# A helical minibinder on a Mycobacteriales acetyltransferase

The starting design is a 63-residue minibinder that lays two helices against an acetyltransferase from Mycobacteriales.

Target sequence: MTELTDKTGAPVQIARAGHTFTLEVEGEGAGLARFVERDDHRVFVHTEVEPAFEGRGLATMLIARASAATRADGRRIVALCPMVAAYLKKHHDFDDIVDRPTREIIDSLR

Starting binder: MITDEELKELLIELRYFIMIVNELEEKAEKGDKKTARMFDKIYEEAYKVQKKLYKYLEKEGII

Folding the sequences together gives this model.
């Protein structure tokens, strides 16, 4: 079991459901990070944290866990959504597995 | 009138735009920080548009 809590002490659960990492706070849906798989890339195409849950460090927790899972799966990260891109600019723990978006990667999403 | 295929292509083109703006921002960081800040603002606004378009397409079942 994870010991994740947000800045208020509320319990946080981050889980994978198919091609989505889901974020819950006290059992309530608070956000998600959605991706597609292309070759060895996990391409993050959409992230969101519900407005009621903003400002509690939840986006950082969600993306850190999604990034760690990506490394554990032997895949590389491509950020096509703002929360993941912003996280990776600030946090360098995953620099070794981050690739920049390219035209080829974007074309593959057709 | 706009078709589903045209909307999906619009999302692709918006992703290209954001990629290019990000490259310009990074190049500007090495020189003119005022210009870099301008590109960073464009990048953030473009992402807002991308997020709205993605959510619409997903909600409509187009993607």
């Amino acid at each position: 079991m994870t010991e994740l809590t947000d800045k208020t002490g509320a319990p946080v659960q981050i889980a994978r459901a198919g091609h989505t990492f889901t974020l819950e706070v006290e059992g309530e849906g608070a956000g998600l990070a959605r991706f597609v798989e292309r070759d060895d890339h996990r391409v993050f195409v959409h992230t969101e944290v519900e407005p009621a849950f903003e400002g509690r460090g939840l986006a950082t927790m969600l993306i850190a866990r999604a990034s760690a899972a990506t490394r554990a799966d032997g895949r590389r990260i491509v950020a096509l959504c703002p929360m993941v891109a912003a996280y990776l600019k600030k946090h360098h723990d995953f620099d070794d597995i981050v690739d920049r978006p390219t035209r080829e990667i974007i074309d593959s999403l057709r | 009138m706009i078709t589903d295929e045209e909307l999906k292509e619009l999302l692709i083109e918006l992703r290209y735009f954001i990629m290019i703006v990000n490259e310009l921002e990074e190049k500007a960081e090495k020189g003119d920080k005022k210009t870099a800040r301008m590109f960073d603002k464009i990048y953030e606004e473009a992402y807002k548009v991308q997020k709205k378009l993605y959510k619409y397409l997903e909600k409509e079942g187009i993607i």

On binder helix 1, Ile12, Arg15, Tyr16 and Met19 gather around the target's Ile106. Helix 2 runs past the target's Leu80–Pro82 stretch and on to the strands carrying Val45, His46 and Arg34. Salt bridges flank these contacts.

All structures and outcomes here are computed predictions, with no experimental confirmation. Each candidate makes one or more swaps in the reference, the best binder so far, and swaps carry forward only if the candidate improves on it.

## Around the target's Leu80 and Ile106

Q: Is Q50N predicted to favour binding or disfavour it?

A: It disfavours it. Binder Gln50 hydrogen bonds to the backbone of target Leu80, whereas asparagine, one carbon shorter, only grazes target Val45. Binder Arg15 and Tyr47 also let go of Leu80, suggesting that glutamine's reach helps seat this region.

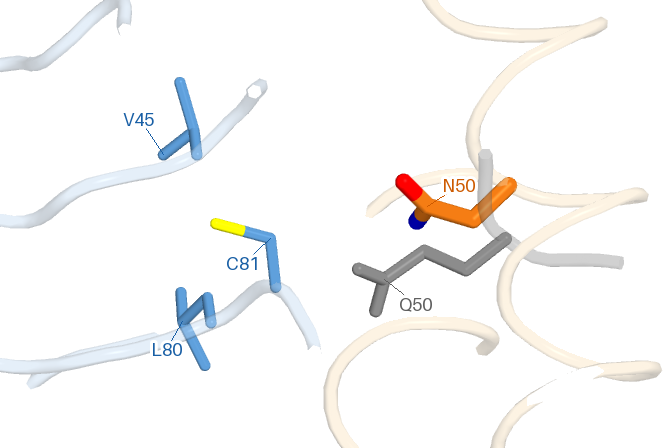
Q50N near target Val45, Leu80 and Cys81, with the old side chain gray, the new one orange and target residues blue. Each close-up shows one of several predicted models, with close polar atoms joined by dashes; a bond that most other predictions lack is treated as absent in the text.

Q: Does I12D/Q50F leave predicted affinity intact?

A: No, it drops. Binder Ile12 rests against target Ile106, Leu109 and Arg110, while aspartate offers only a salt bridge to Arg110, which binder Glu9 loses. Binder Phe50 trades the backbone hydrogen bond for contact with target Pro82. Either swap could be responsible.

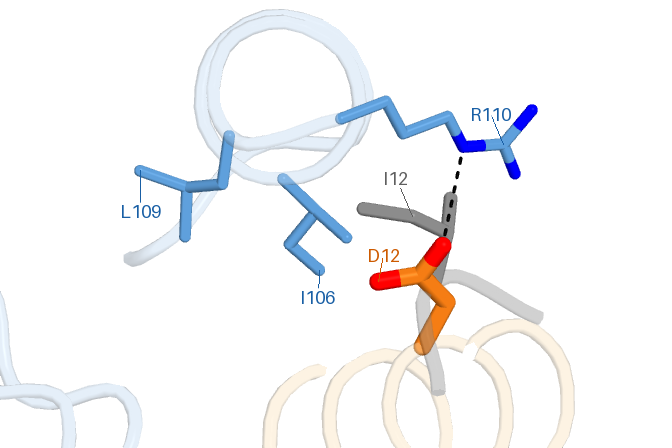
I12D beside target Ile106, Leu109 and Arg110.

## The target's strands and the neighbouring nonpolar patch

Q: Does L57M/E58K retain, exceed or fall short of the reference's modelled binding?

A: It falls short. Binder position 57 makes no lasting target contact with either side chain. At binder position 58, a salt bridge to target Arg34 gives way to two positive charges close together. Repulsion is the likely cause, although the swaps are not tested separately.

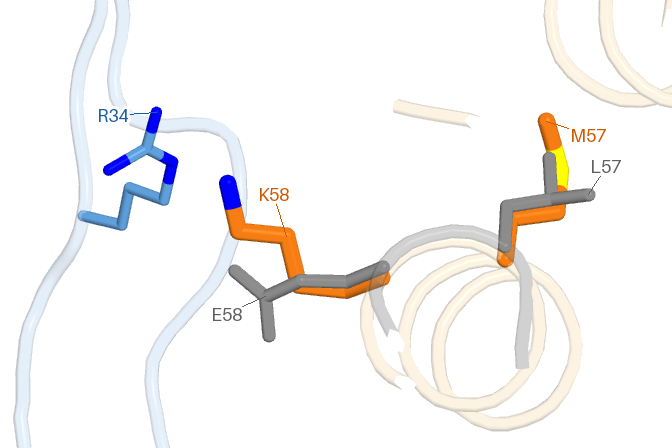
L57M/E58K with target Arg34.

Q: Should we expect Y54L to keep, gain or lose binding?

A: Expect a large loss. Binder Tyr54 covers target Val45 and His46, but leucine reaches only His46. Binder Arg15 also loses its hold on target Leu80. New contacts appear elsewhere, yet they apparently cannot replace the broad aromatic ring.

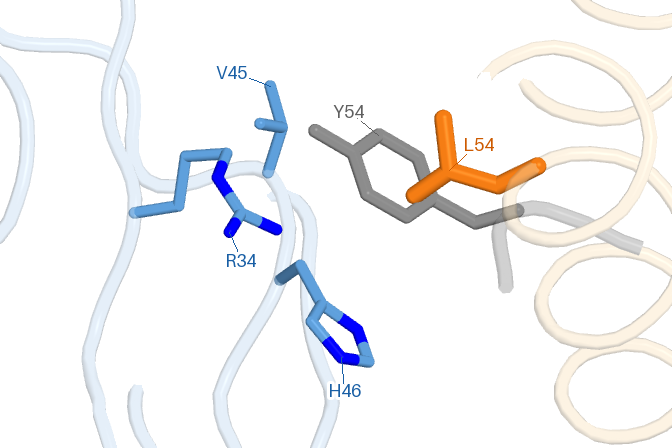
Y54L beside target Arg34, Val45 and His46.

Q: Does R15F/Y54F favour or disfavour binding in the prediction?

A: It favours it, and this candidate becomes the reference. Binder Phe15 gives up arginine's hydrogen bond to target Leu80, but still touches Leu80 and Ile106 and adds target Val45 and Leu109. A nonpolar ring plausibly suits this greasy patch better than a charged group does. Binder Phe54 keeps tyrosine's contacts and adds target Arg34, while binder Ile18 settles onto target Leu80 and Pro82. This comparison alone cannot divide the credit.

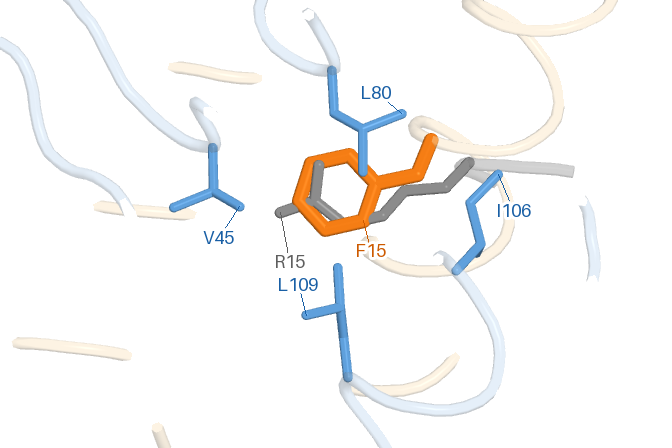
R15F among target Val45, Leu80, Ile106 and Leu109.

Q: Does F54L leave the new reference's computed affinity intact?

A: No, it falls. Binder Phe54 spans target Arg34, Val45 and His46, and leucine again keeps only His46. Being hydrophobic seems insufficient here without the width of a ring.

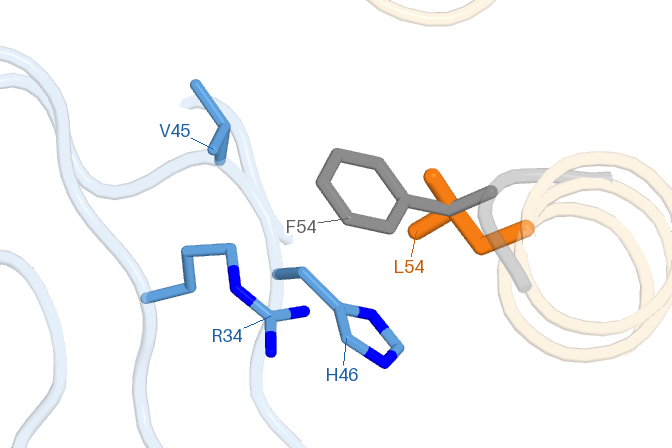
F54L beside target Arg34, Val45 and His46.

## Helix 1 against the target's C-terminal end

Q: Is E9R predicted to retain, exceed or fall short of the reference's binding?

A: It falls far short. Binder Glu9 forms a salt bridge with target Arg110, which the new arginine hardly reaches. A distant bridge between binder Asp40 and target Lys90 also disappears, along with some packing, so the local charge reversal may not explain the whole loss.

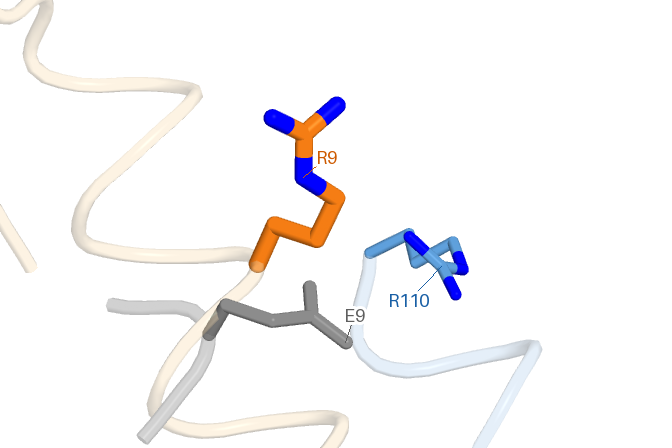
E9R with target Arg110.

Q: Is F15I likely to keep, gain or lose binding?

A: It is likely to lose a great deal. Binder Phe15 joins target Val45, Leu80, Ile106 and Leu109, but with isoleucine the binder cannot be placed reliably. The smaller, branched side chain may fill this patch poorly.

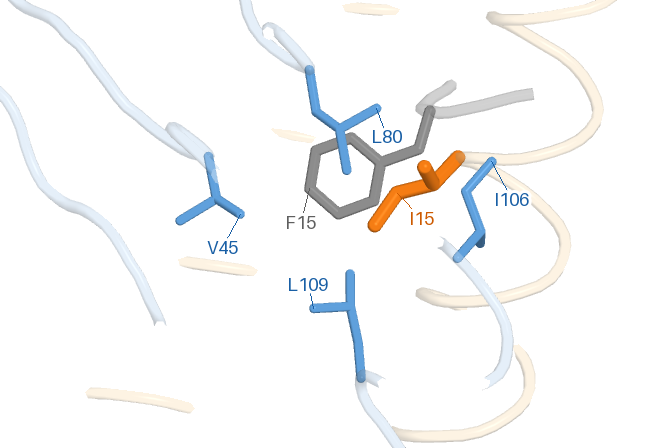
F15I with target Val45, Leu80, Ile106 and Leu109.

## The target's Pro82 region and Arg100 loop

Q: Is Y47M/E58D expected to favour binding or disfavour it?

A: It strongly disfavours it. In the current reference, binder Tyr47 lies against target Glu48, Pro82 and Met83 and hydrogen bonds to the backbone of target Val49. Methionine touches only target Cys81 and Pro82, and binder Ile18 loses its packing. Binder Asp58 keeps the bridge to target Arg34, which points toward Y47M without isolating it.

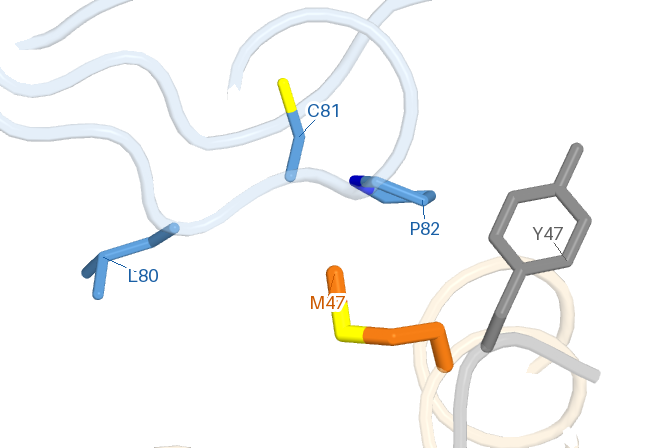
Y47M near target Leu80, Cys81 and Pro82, with the old binder laid onto the new pose.

Q: Does E9R/E26K leave modelled affinity intact?

A: Yes, it stays about the same, and the reference stands. The salt bridges to target Arg110 and Arg100 both go, though binder Lys26 still leans on Arg100. Binder Tyr16 gains a hydrogen bond to target Arg110, and binder Tyr43 meets target Lys89. These contacts do not clearly explain why the pair is tolerated when E9R alone is so costly.

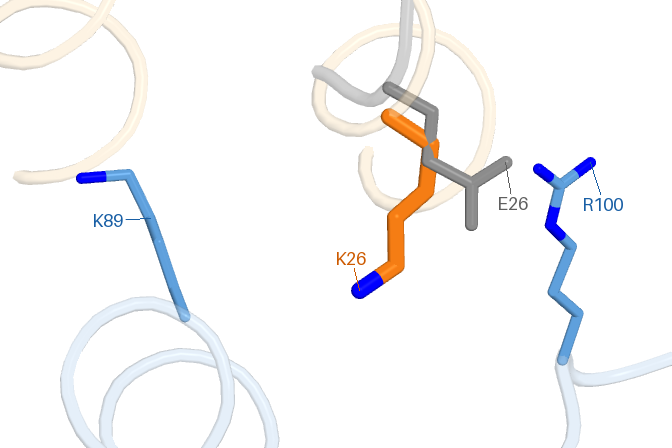
E26K near target Lys89 and Arg100.

Q: Does M19W/Q50F retain, exceed or fall short of the reference's predicted binding?

A: It falls well short, with no dependable bound arrangement. In the reference, binder Met19 fits against target Pro101, Thr102 and Ile106, and binder Gln50 bonds to the target backbone. Bulky rings may crowd these sites, but their separate effects are unknown.

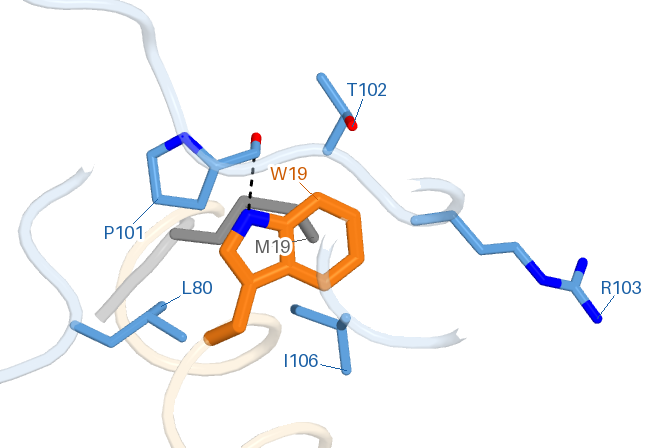
M19W with target Leu80, Pro101, Thr102, Arg103 and Ile106.

## Across the middle of the interface

Q: Would F15A/E25R be expected to keep, gain or lose binding?

A: It is expected to lose heavily, and the binder's placement becomes uncertain. Alanine removes the ring from the target's nonpolar patch, while arginine puts a positive charge where binder Glu25 touches target Lys89. Both could contribute.

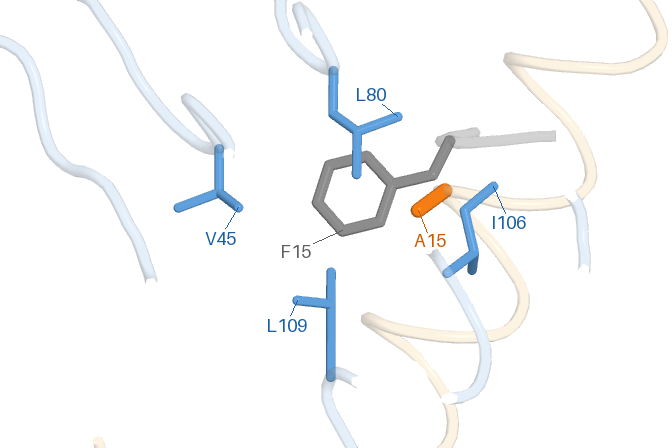
F15A with target Val45, Leu80, Ile106 and Leu109.

Q: Does I18V/Y47M favour or disfavour computed binding?

A: It disfavours it sharply. Binder Ile18 reaches target Leu80 and Pro82, whereas the shorter valine holds no steady contact. Binder Met47 again lacks tyrosine's hydrogen bond and its contacts with target Glu48 and Met83. The pair seems to loosen the fit of both helices.

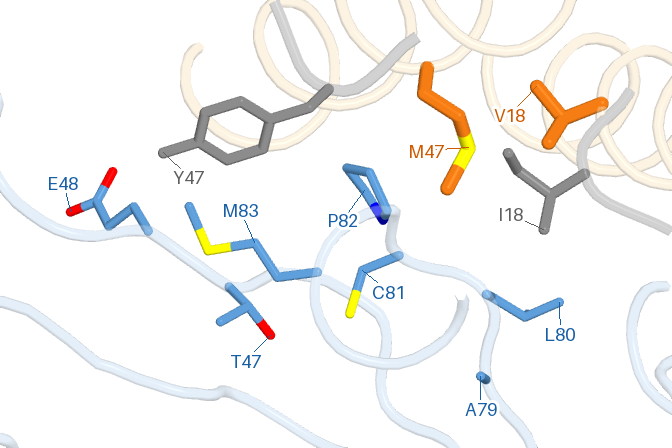
I18V/Y47M near target residues including Glu48, Leu80, Pro82 and Met83.

Q: Is affinity predicted to stay intact with I18Y/Y47T?

A: No, it drops steeply. Binder Tyr18 preserves contact with target Leu80 and Pro82, but binder Thr47 keeps only Pro82 of tyrosine's partners. Every candidate lacking Tyr47 has fared much worse, which suggests that the residue matters, though each carries a second swap.

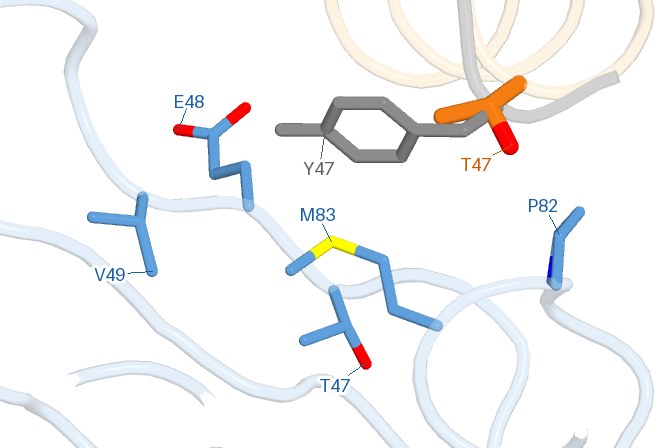
Y47T near target Thr47, Glu48, Val49, Pro82 and Met83.

Q: Does F15W retain, exceed or fall short of the reference's computed binding?

A: It roughly retains it, so binder Phe15 stays. Tryptophan touches the same target residues: Val45, Leu80, Ile106 and Leu109. Elsewhere, binder Tyr16 and Gln50 gain hydrogen bonds, while binder Ile12 leaves target Leu109. The patch appears to accept a larger ring without rewarding it.

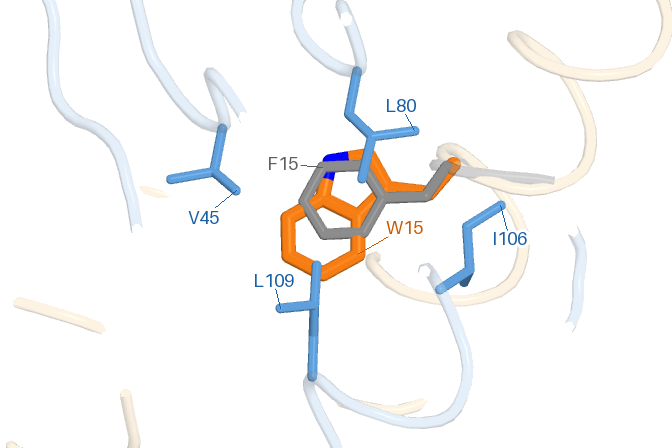
F15W among target Val45, Leu80, Ile106 and Leu109.

Q: Should we expect F54Y to keep, gain or lose binding?

A: Expect a gain, making this candidate the reference. Both rings contact target Arg34, Val45 and His46, and binder Glu58 now adds packing against Arg34. The hydroxyl shows no new hydrogen bond to the target, so the contacts explain little. Restoring tyrosine does isolate R15F as the source of the earlier improvement.

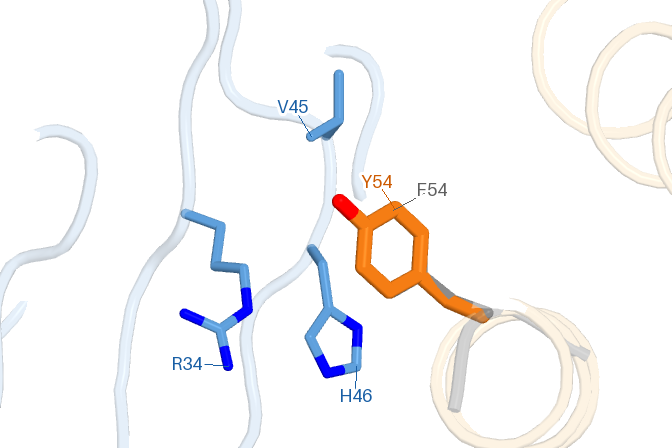
F54Y beside target Arg34, Val45 and His46.

## The polar edges

Q: Is D40S predicted to favour binding or disfavour it?

A: It disfavours it by a wide margin. Binder Asp40 pairs with target Lys90, while serine finds no steady partner. Binder Ile18 also leaves target Leu80 and Pro82. New polar contacts with target Lys89 do not make up the difference, so the bridge may help position the binder as a whole.

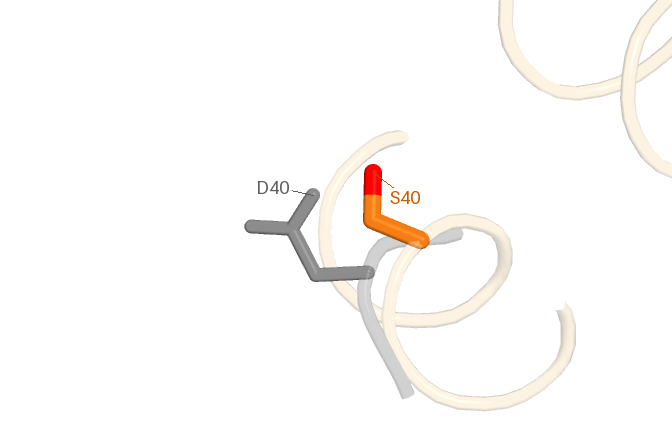
D40S, with the old binder laid onto the new pose and no target residue close enough to draw.

Q: Does Y16I leave predicted affinity intact?

A: Yes, it is essentially intact, and the reference stays. Binder Tyr16 touches target Arg103 and Ile106 and hydrogen bonds to target Asp107. Isoleucine keeps only Ile106, suggesting that the other contacts add little net benefit.

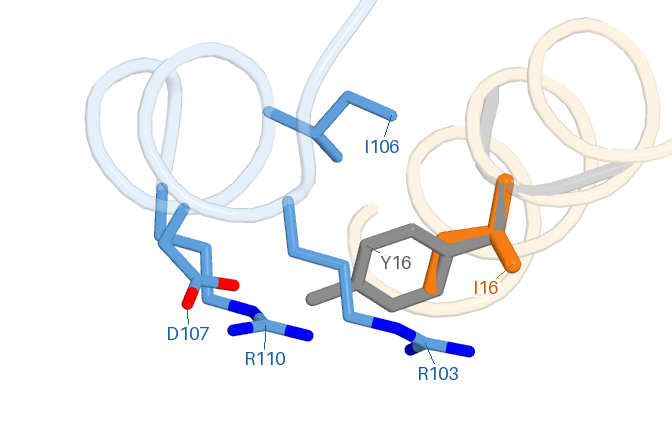
Y16I near target Arg103, Ile106, Asp107 and Arg110.

## What this target wants from a binder

The best design is the F54Y candidate, which differs from the start only by R15F. Its predicted binding is far better than the starting design's, and its interface is modelled with confidence.

Final binder: MITDEELKELLIELFYFIMIVNELEEKAEKGDKKTARMFDKIYEEAYKVQKKLYKYLEKEGII

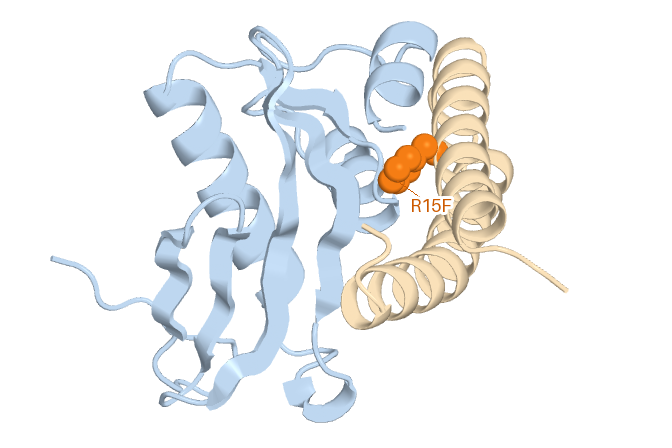
The final complex, with the target pale blue, the binder pale orange and the side chain that differs from the start as orange spheres.

The predictions favour an aromatic ring at binder position 15, against target Val45, Leu80, Ile106 and Leu109. Phenylalanine and tryptophan do about equally well, while arginine and isoleucine fare much worse. They also favour a ring at binder position 54, over the target's strands, with tyrosine ahead of phenylalanine and leucine behind both.

Polar contacts seem to need the appropriate reach and charge. Binder Gln50, bonded to the backbone of target Leu80, beats asparagine, and binder Asp40, facing target Lys90, is far better than serine. Paired swaps give less direct support for keeping binder Tyr47, nonpolar Ile12, Ile18 and Met19, and an acid at position 58 opposite target Arg34.

Binder position 16 tolerates isoleucine, and Glu9 is the safer choice at position 9, although the cost of reversing its charge depends on context. Above all, the predictions advise against replacing the binder's central rings with aliphatic side chains, shortening Gln50 or giving up the salt bridge from Asp40.